Designing a minibinder against a bacterial aspartyl protease

The target is a bacterial aspartyl protease: MKMGRTTEKVKIANFGDQLKAAEGIIKHSDIRTAEVEAIVDTGATYLCLPPEVIQRLGLVFHTEVVVATANGYVTRRLYLGAKAEIQGRSTLVTVMENDLKTPPLIGYILLEELDFVVDAKTKKIIPNPVHEGKWVADLY

The starting binder: MKIKYKGYTIYLFQFKRIKELIVYILIPKKNAVAIGAFDLNEDPKTLKKKVDEFIDETIEKVEKQ

The predicted pose of the binder on its target:
């Protein structure tokens, strides 16, 4: 892992568990959650997590995708069922499984859904200043 | 959207950016959730048919276990 890359704390919950808790099927304390420090990587599409975090969260396998890498094409698994939170903003996300040694990554879809940008001075993600810090969640 | 169908609670969520419809089926007796993802760009009648089939097939599988 290269030093100097920006990380952010991402809180992740099993959204299916959140729905079960809202329906009284389980207690809120039973909702599976994880917190990770993830590298901001706008070249990545998805929120990327290692397999052990996906298993701990109990996320649901969806499909496989072929992704282009510097060394050719590889197949990666996509998972459903996650709700991710960064700096108090949250949305439902598709998660891509990374290999065992790749740190968690925040891809551009999550940043755009939460209306964050990378601040050129601090290299941290911040609320999009064009929208004056206001955020409208698009949950249809 | 939350609906009740054959005693199951079902949630539907639309995602504007990725053009997906996500369906959650709560299965209390198994302490489980089934999740389906569907293409919002698809013809509405075809989309409805695929979603209905996913729901009925999921429930049938659960009832047979």

All structures and binding outcomes here are computed predictions, not measurements.

1. Q: What happens when the binder takes on Phe13Ala, Phe15Trp, Tyr24Arg and Ala37Ser?

A: Predicted binding is greatly reduced, with no reliable pose. In the starting binder, Phe13 and Tyr24 lie on adjacent strands, against the target's helical Phe15 and Leu19. Shrinking one and charging the other probably spoils this hydrophobic contact, though the other edits may contribute.

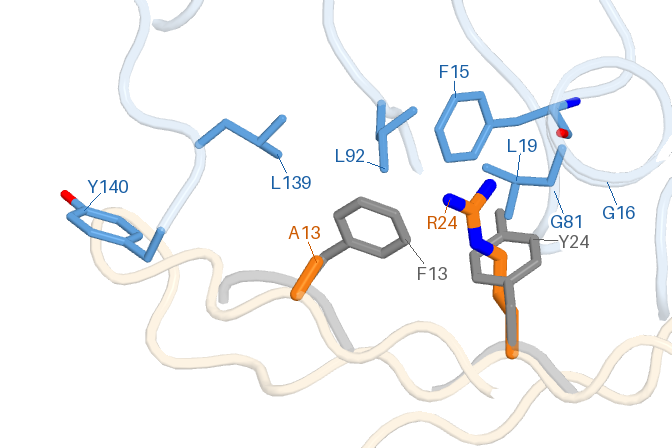
Tyr24Arg and Phe13Ala are overlaid on the earlier pose near target Phe15, Leu19 and Leu92, with old side chains gray, new ones orange and target residues blue. Dashes in these pictures mark polar contacts in a single prediction; the text goes by what most predictions agree on, which may be fewer bonds.

2. Q: How do Gln14Pro and Pro44Met affect the starting binder?

A: Predicted binding is essentially unchanged, and neither edit is kept. Proline, which lacks an amide hydrogen, loses Gln14's backbone hydrogen bond to target Tyr140. A new salt bridge from binder Arg17 to target Asp138 may compensate. The binder's helical position 44 makes no lasting contact either way.

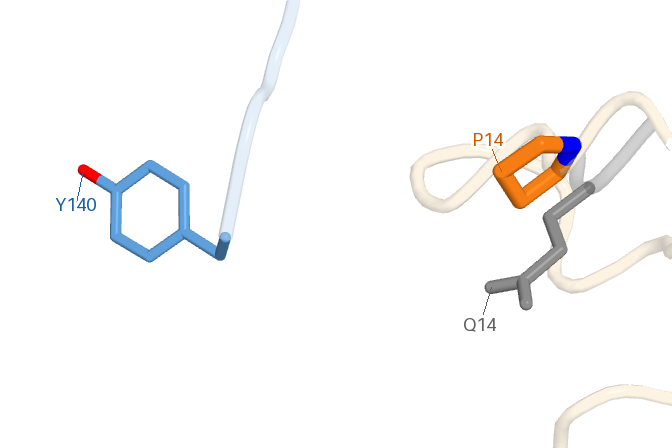
Gln14Pro is shown beside target Tyr140.

3. Q: What about Gln14Ala, Phe15Leu, Leu26Glu and Ala37Val?

A: These are predicted to destabilize the complex severely, leaving no trustworthy pose. The binder's Leu26, on its third strand, normally rests against target Leu19, Glu23 and Ile25. Glutamate would bring a negative charge beside both greasy side chains and another acid, making it a plausible but unproven culprit.

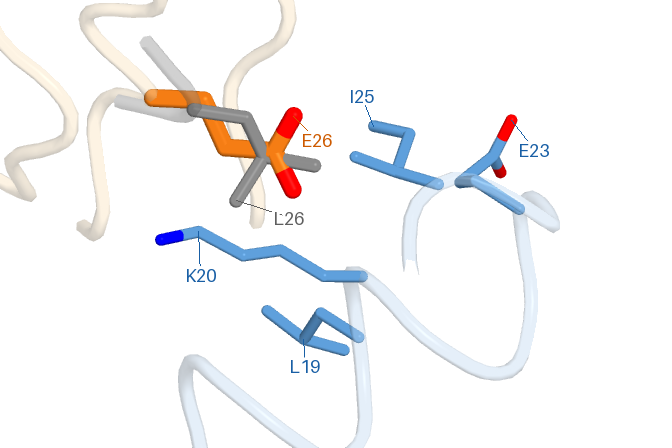
Leu26Glu is shown with target Leu19, Lys20, Glu23 and Ile25.

4. Q: How does a mutant with Lys2Gln, Phe13Trp, Lys16Asn and Arg17Tyr fare?

A: It is predicted to bind far more weakly. Removing the binder's positive charges at positions 2 and 17 costs salt bridges to target Glu23, Glu112 and Glu113, while Asn16 loses the contact with target Tyr140. Despite its size, binder Trp13 holds onto target Phe15 and Leu92 but misses Leu19 and Leu139.

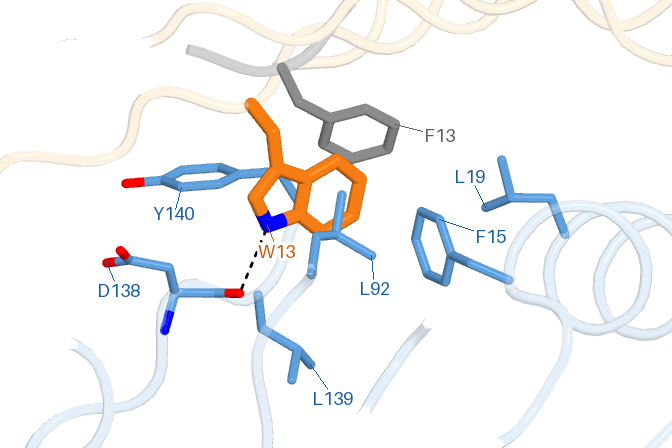
Phe13Trp is shown among target Phe15, Leu19, Leu92 and Leu139.

5. Q: What follows from Lys4Ile, Arg17Thr, Leu26Phe and Ala32Gln?

A: The set is computed to be highly unfavorable, and its placement is uncertain. Threonine cannot replace the salt bridges from the binder's loop residue Arg17 to target Glu112 and Glu113. Phenylalanine may also crowd the target helix where binder Leu26 fits. Binder positions 4 and 32 only graze the target beforehand.

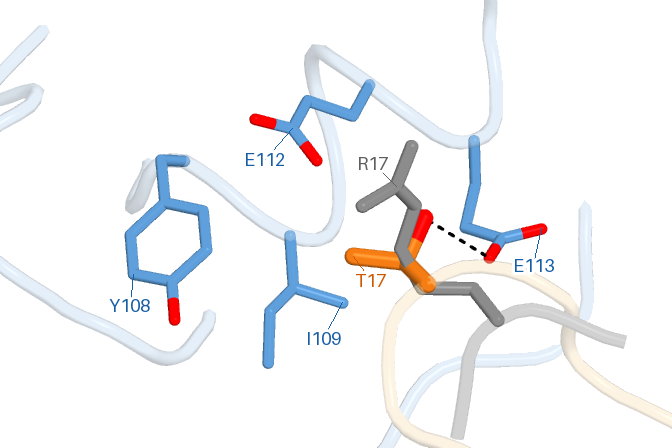
Arg17Thr is shown near target Glu112 and Glu113.

6. Q: What do Tyr11Lys and Glu20Asp do?

A: They are expected to reduce affinity sharply. The binder's second-strand Tyr11 lies against target Leu19 and hydrogen-bonds to Glu23. Lysine might seem a natural partner for that glutamate, yet it keeps only the leucine contact, and binder Phe13 slips off target Leu19 and Leu139. Since binder Glu20 hardly meets the target, losing tyrosine is the likelier cause.

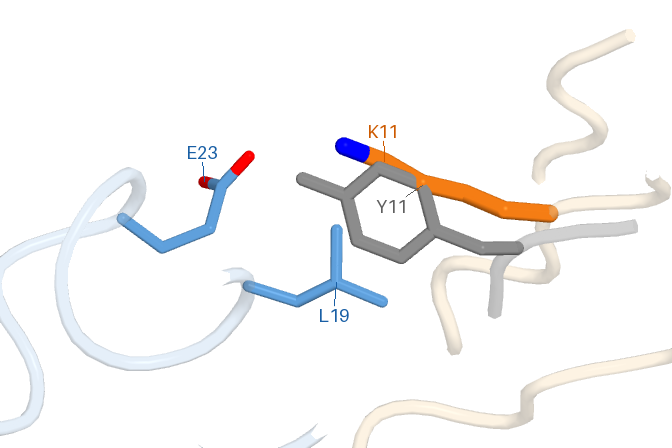
Tyr11Lys is shown with target Leu19 and Glu23.

7. Q: What is the effect of Gln14Leu with Ile22Leu?

A: Predicted binding is improved, and this mutant replaces the starting binder as the best design so far. Binder Leu14 retains the backbone hydrogen bond to target Tyr140. On the third strand, binder Leu22 reaches target Leu92, where isoleucine makes no steady contact. Moving the side chain's branch outward may extend the hydrophobic interface, though neither edit is tested alone.

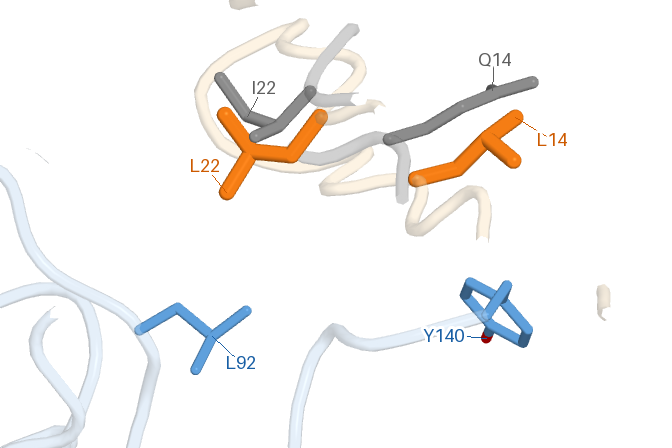
Gln14Leu and Ile22Leu are shown with target Tyr140 and Leu92.

8. Q: How does this design respond to Phe15Trp, Leu26Met, Ile35Val and Ala37Thr?

A: Predicted binding falls steeply, and no dependable pose emerges. Before the edits, binder Phe15 touches target Leu92 and Leu139, while binder Ile35 and Ala37 meet target Leu80. Tryptophan may be too bulky at position 15, as it also appears in the first mutant, but there are no new contacts to test that idea.

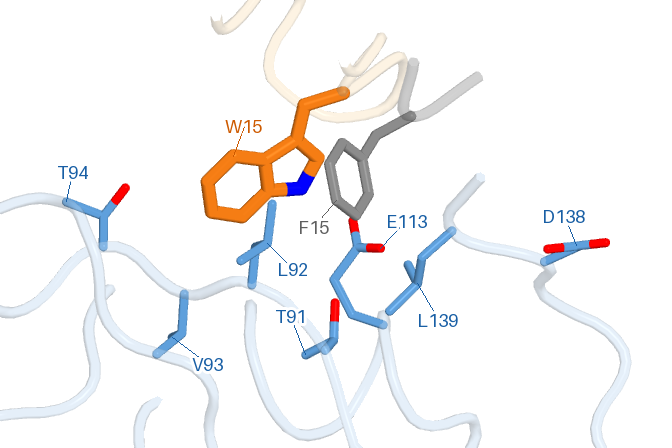
Phe15Trp is shown near target Leu92, Glu113 and Leu139.

9. Q: What comes of pairing Phe13Lys with Tyr24Phe?

A: The pair is predicted to destabilize the complex greatly. Binder Lys13 still touches target Phe15 and Leu92 but loses Leu19 and Leu139, and it brings a charge into a hydrophobic patch. Binder Phe24 stays on target Phe15 and Leu19, exchanging Gly16 and Gly81 for Leu92. The lysine looks the more disruptive edit.

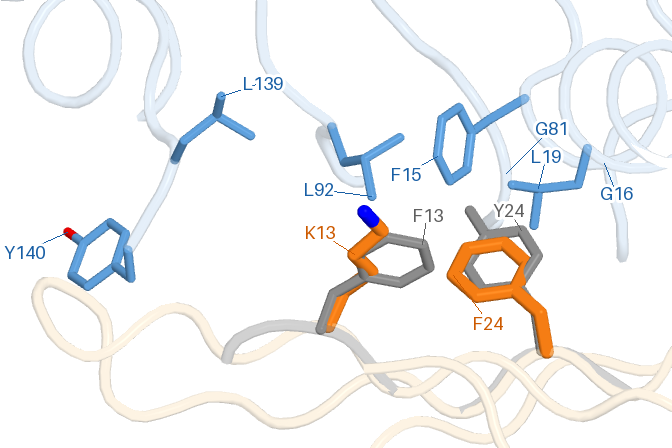
Tyr24Phe and Phe13Lys are shown with target Phe15, Leu19, Leu92 and Leu139.

10. Q: Where do Tyr11His, Lys16Tyr, Arg17Lys and Asn31Glu lead?

A: They are computed to be unfavorable. Binder His11 loses tyrosine's hydrogen bond to target Glu23. In the best design so far, the binder's Lys16 and Arg17 both hydrogen-bond through their backbones to target Asp138. The edited loop gives up those bonds, with Lys17 turning to target Glu112 and Glu113. Binder Glu31 still bonds to target Lys20 through its backbone, but forms no salt bridge.

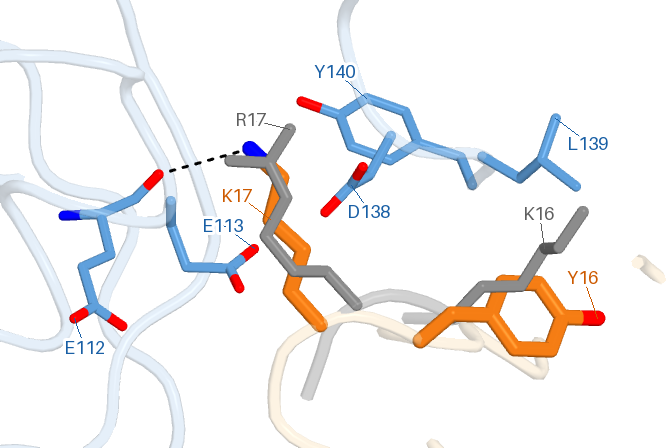
Arg17Lys and Lys16Tyr are shown with target Glu112, Glu113, Asp138 and Tyr140.

11. Q: And Leu14Thr together with Tyr24Ser?

A: A large drop in affinity is predicted, without a credible pose. Serine is too small to cover target Phe15, Gly16, Leu19 and Gly81 as binder Tyr24 does. Threonine could in principle keep position 14's backbone bond, so the missing ring is the stronger suspect.

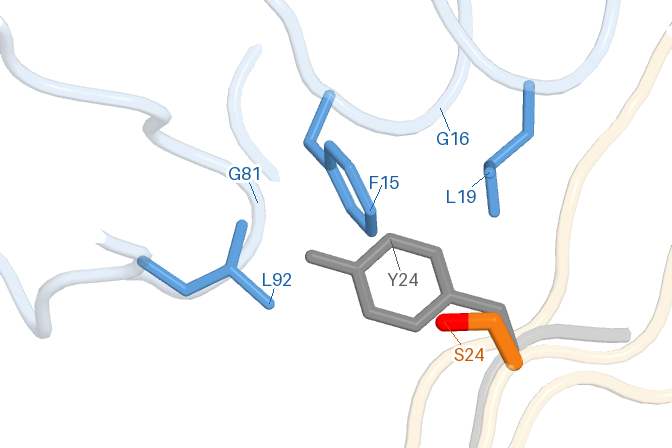
Tyr24Ser is shown with target Phe15, Gly16, Leu19 and Gly81.

12. Q: What results from Lys2Arg, Tyr24Ile, Leu26Met and Asn31Tyr?

A: This mutant is predicted to bind much more weakly. Binder Ile24 touches target Phe15 and Leu19 but neither Gly16 nor Gly81, perhaps because a flat ring approaches glycines more easily. Binder Arg2 keeps its charge yet loses the salt bridge to target Glu23. Binder Met26 and Tyr31 add contacts with target Lys20 and Ile25, respectively, which apparently do not compensate.

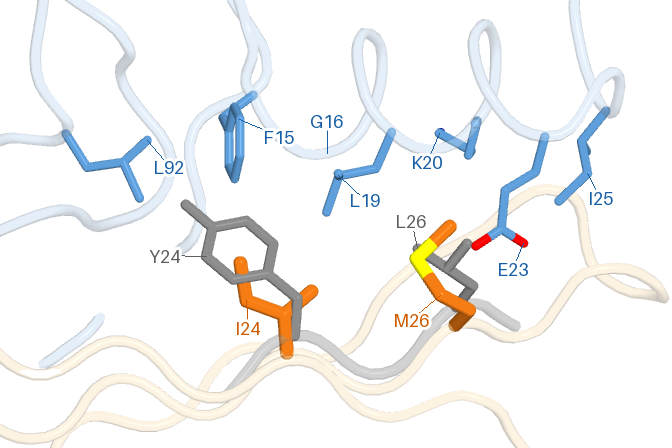
Tyr24Ile and Leu26Met are shown with target Phe15, Gly16, Leu19 and Glu23.

13. Q: How do Tyr24Phe, Val33Ala, Ile35Val and Gly36Ser turn out?

A: They are expected to enhance affinity, and all four are carried forward. Binder Phe24 preserves tyrosine's contacts, suggesting that the hydroxyl is dispensable and that Phe13Lys drives the loss in mutant 9. On the binder's fourth strand, Ala33 keeps target Gly16 but releases Lys20, Val35 stays on target Val60 and Leu80, and Ser36 brushes target His62 and Leu80. Smaller side chains may let the sheet settle closer: binder Leu22 now reaches target Leu80, and binder Leu26 reaches target Lys20.

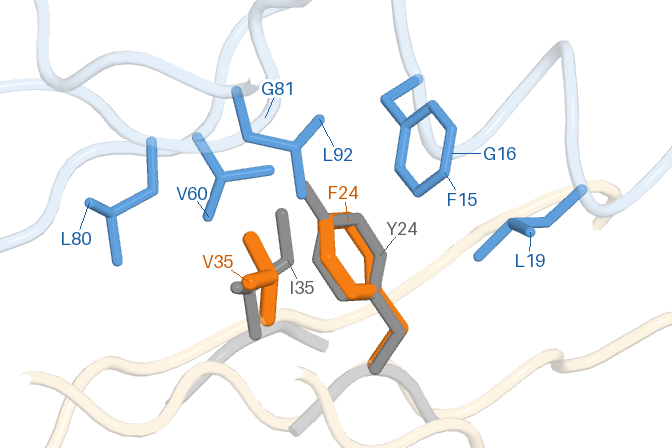
Tyr24Phe and Ile35Val are shown with target Phe15, Leu19, Val60 and Leu80.

14. Q: What happens on adding Phe15Lys, Ala37Val, Asp43Pro and Pro44Lys?

A: The edits are predicted to stabilize the complex, giving a new best design so far. Where binder Phe15 simply leans on target Leu92, Lys15 hydrogen-bonds to its backbone, forms a salt bridge with target Glu113 and touches Leu139. This site seems to suit a long chain with a charged tip. Binder Arg17 shifts its salt bridge from target Glu113 to Asp138, and binder Val37 adds contact with target His62. Binder positions 43 and 44 stay off the interface. No edit's share is isolated.

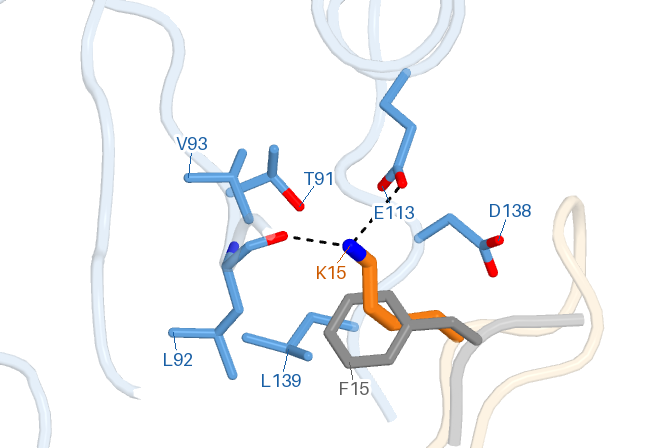
Phe15Lys is shown with target Leu92, Glu113 and Leu139.

15. Q: What do Leu14Phe, Lys15Arg, Arg17Glu and Leu22Glu bring?

A: Predicted binding is reduced. Binder Arg15 preserves lysine's hydrogen bond and salt bridge, and binder Glu22 rests on target Leu92. However, binder Glu17 loses all steady contact, plausibly repelled by target Glu113 and Asp138. Binder Phe14 and Lys16 also let go of the target's tail, giving up backbone bonds to Tyr140 and Asp138.

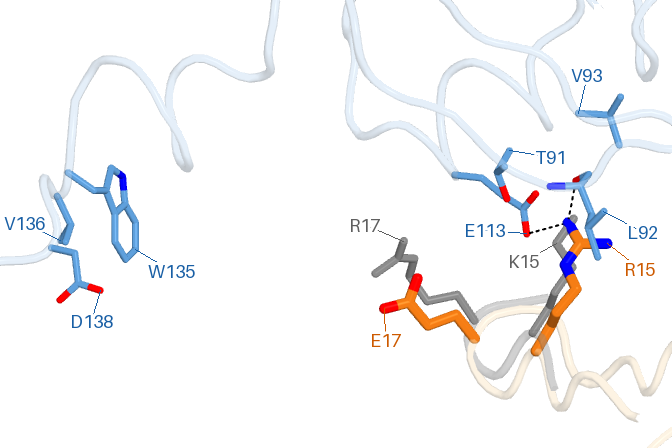
Lys15Arg and Arg17Glu are shown with target Leu92, Glu113 and Asp138.

16. Q: How does a mutant carrying Leu14Trp and Phe24Leu compare?

A: It is computed to be strongly unfavorable. Binder Leu24 retains only target Leu19, losing Phe15, Gly16, Gly81 and Leu92, so hydrophobicity alone seems insufficient here. Binder Trp14 loses the backbone bond to target Tyr140, and binder Phe13 and Lys15 both leave target Leu139.

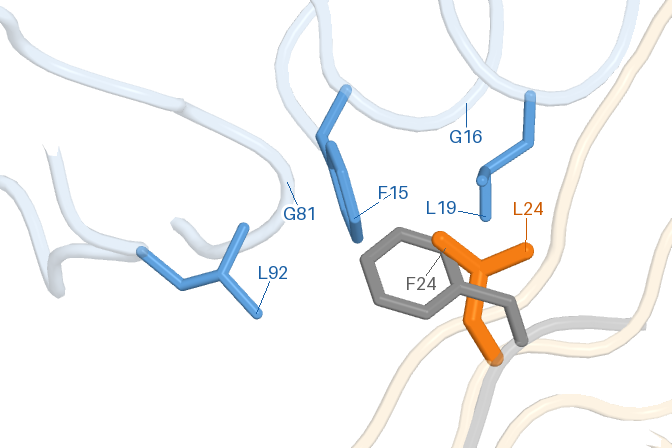
Phe24Leu is shown with target Phe15, Gly16, Leu19, Gly81 and Leu92.

The best design overall is mutant 14, which also carries the edits of mutants 7 and 13. It has a confidently modelled interface and is predicted to bind far more tightly than the starting binder: MKIKYKGYTIYLFLKKRIKELLVFILIPKKNAAAVSVFDLNEPKKTLKKKVDEFIDETIEKVEKQ

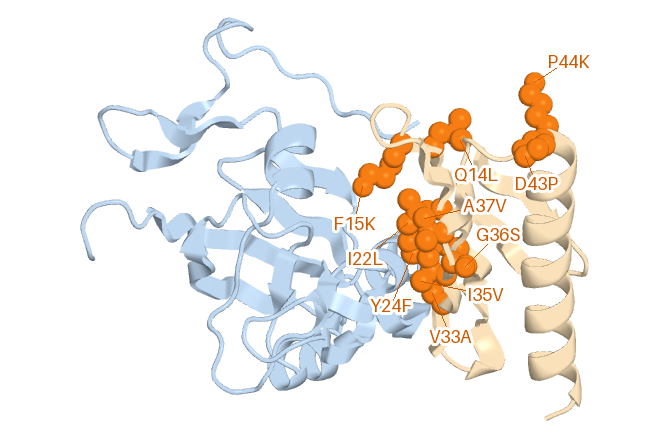
The final complex shows the target in pale blue, the binder in pale orange and side chains that differ from the start as orange spheres.

What does this target want from a binder? Because the edits come in groups, preferences at single positions are inferences. The predictions favor phenylalanine at binder position 13 and a flat aromatic ring at 24, covering the hydrophobic patch around target Phe15, Leu19 and Leu92. Along the target's helix, they favor binder Tyr11 and Leu26, with Lys2 pairing with target Glu23 and Asn31 bonding to target Lys20. Leucine suits binder position 22, and compact nonpolar residues suit 33, 35 and 37, facing target Gly16, Val60, His62 and Leu80.

Near target Glu113 and Asp138, the predictions favor positive side chains, namely binder Lys15 and Arg17, with Leu14 and Lys16 making backbone bonds to the target's tail. They disfavor replacing binder Tyr11 or Phe13, losing the ring at 24, placing large aromatics at 14 or tryptophan at 15, and putting acids at 17 or 26.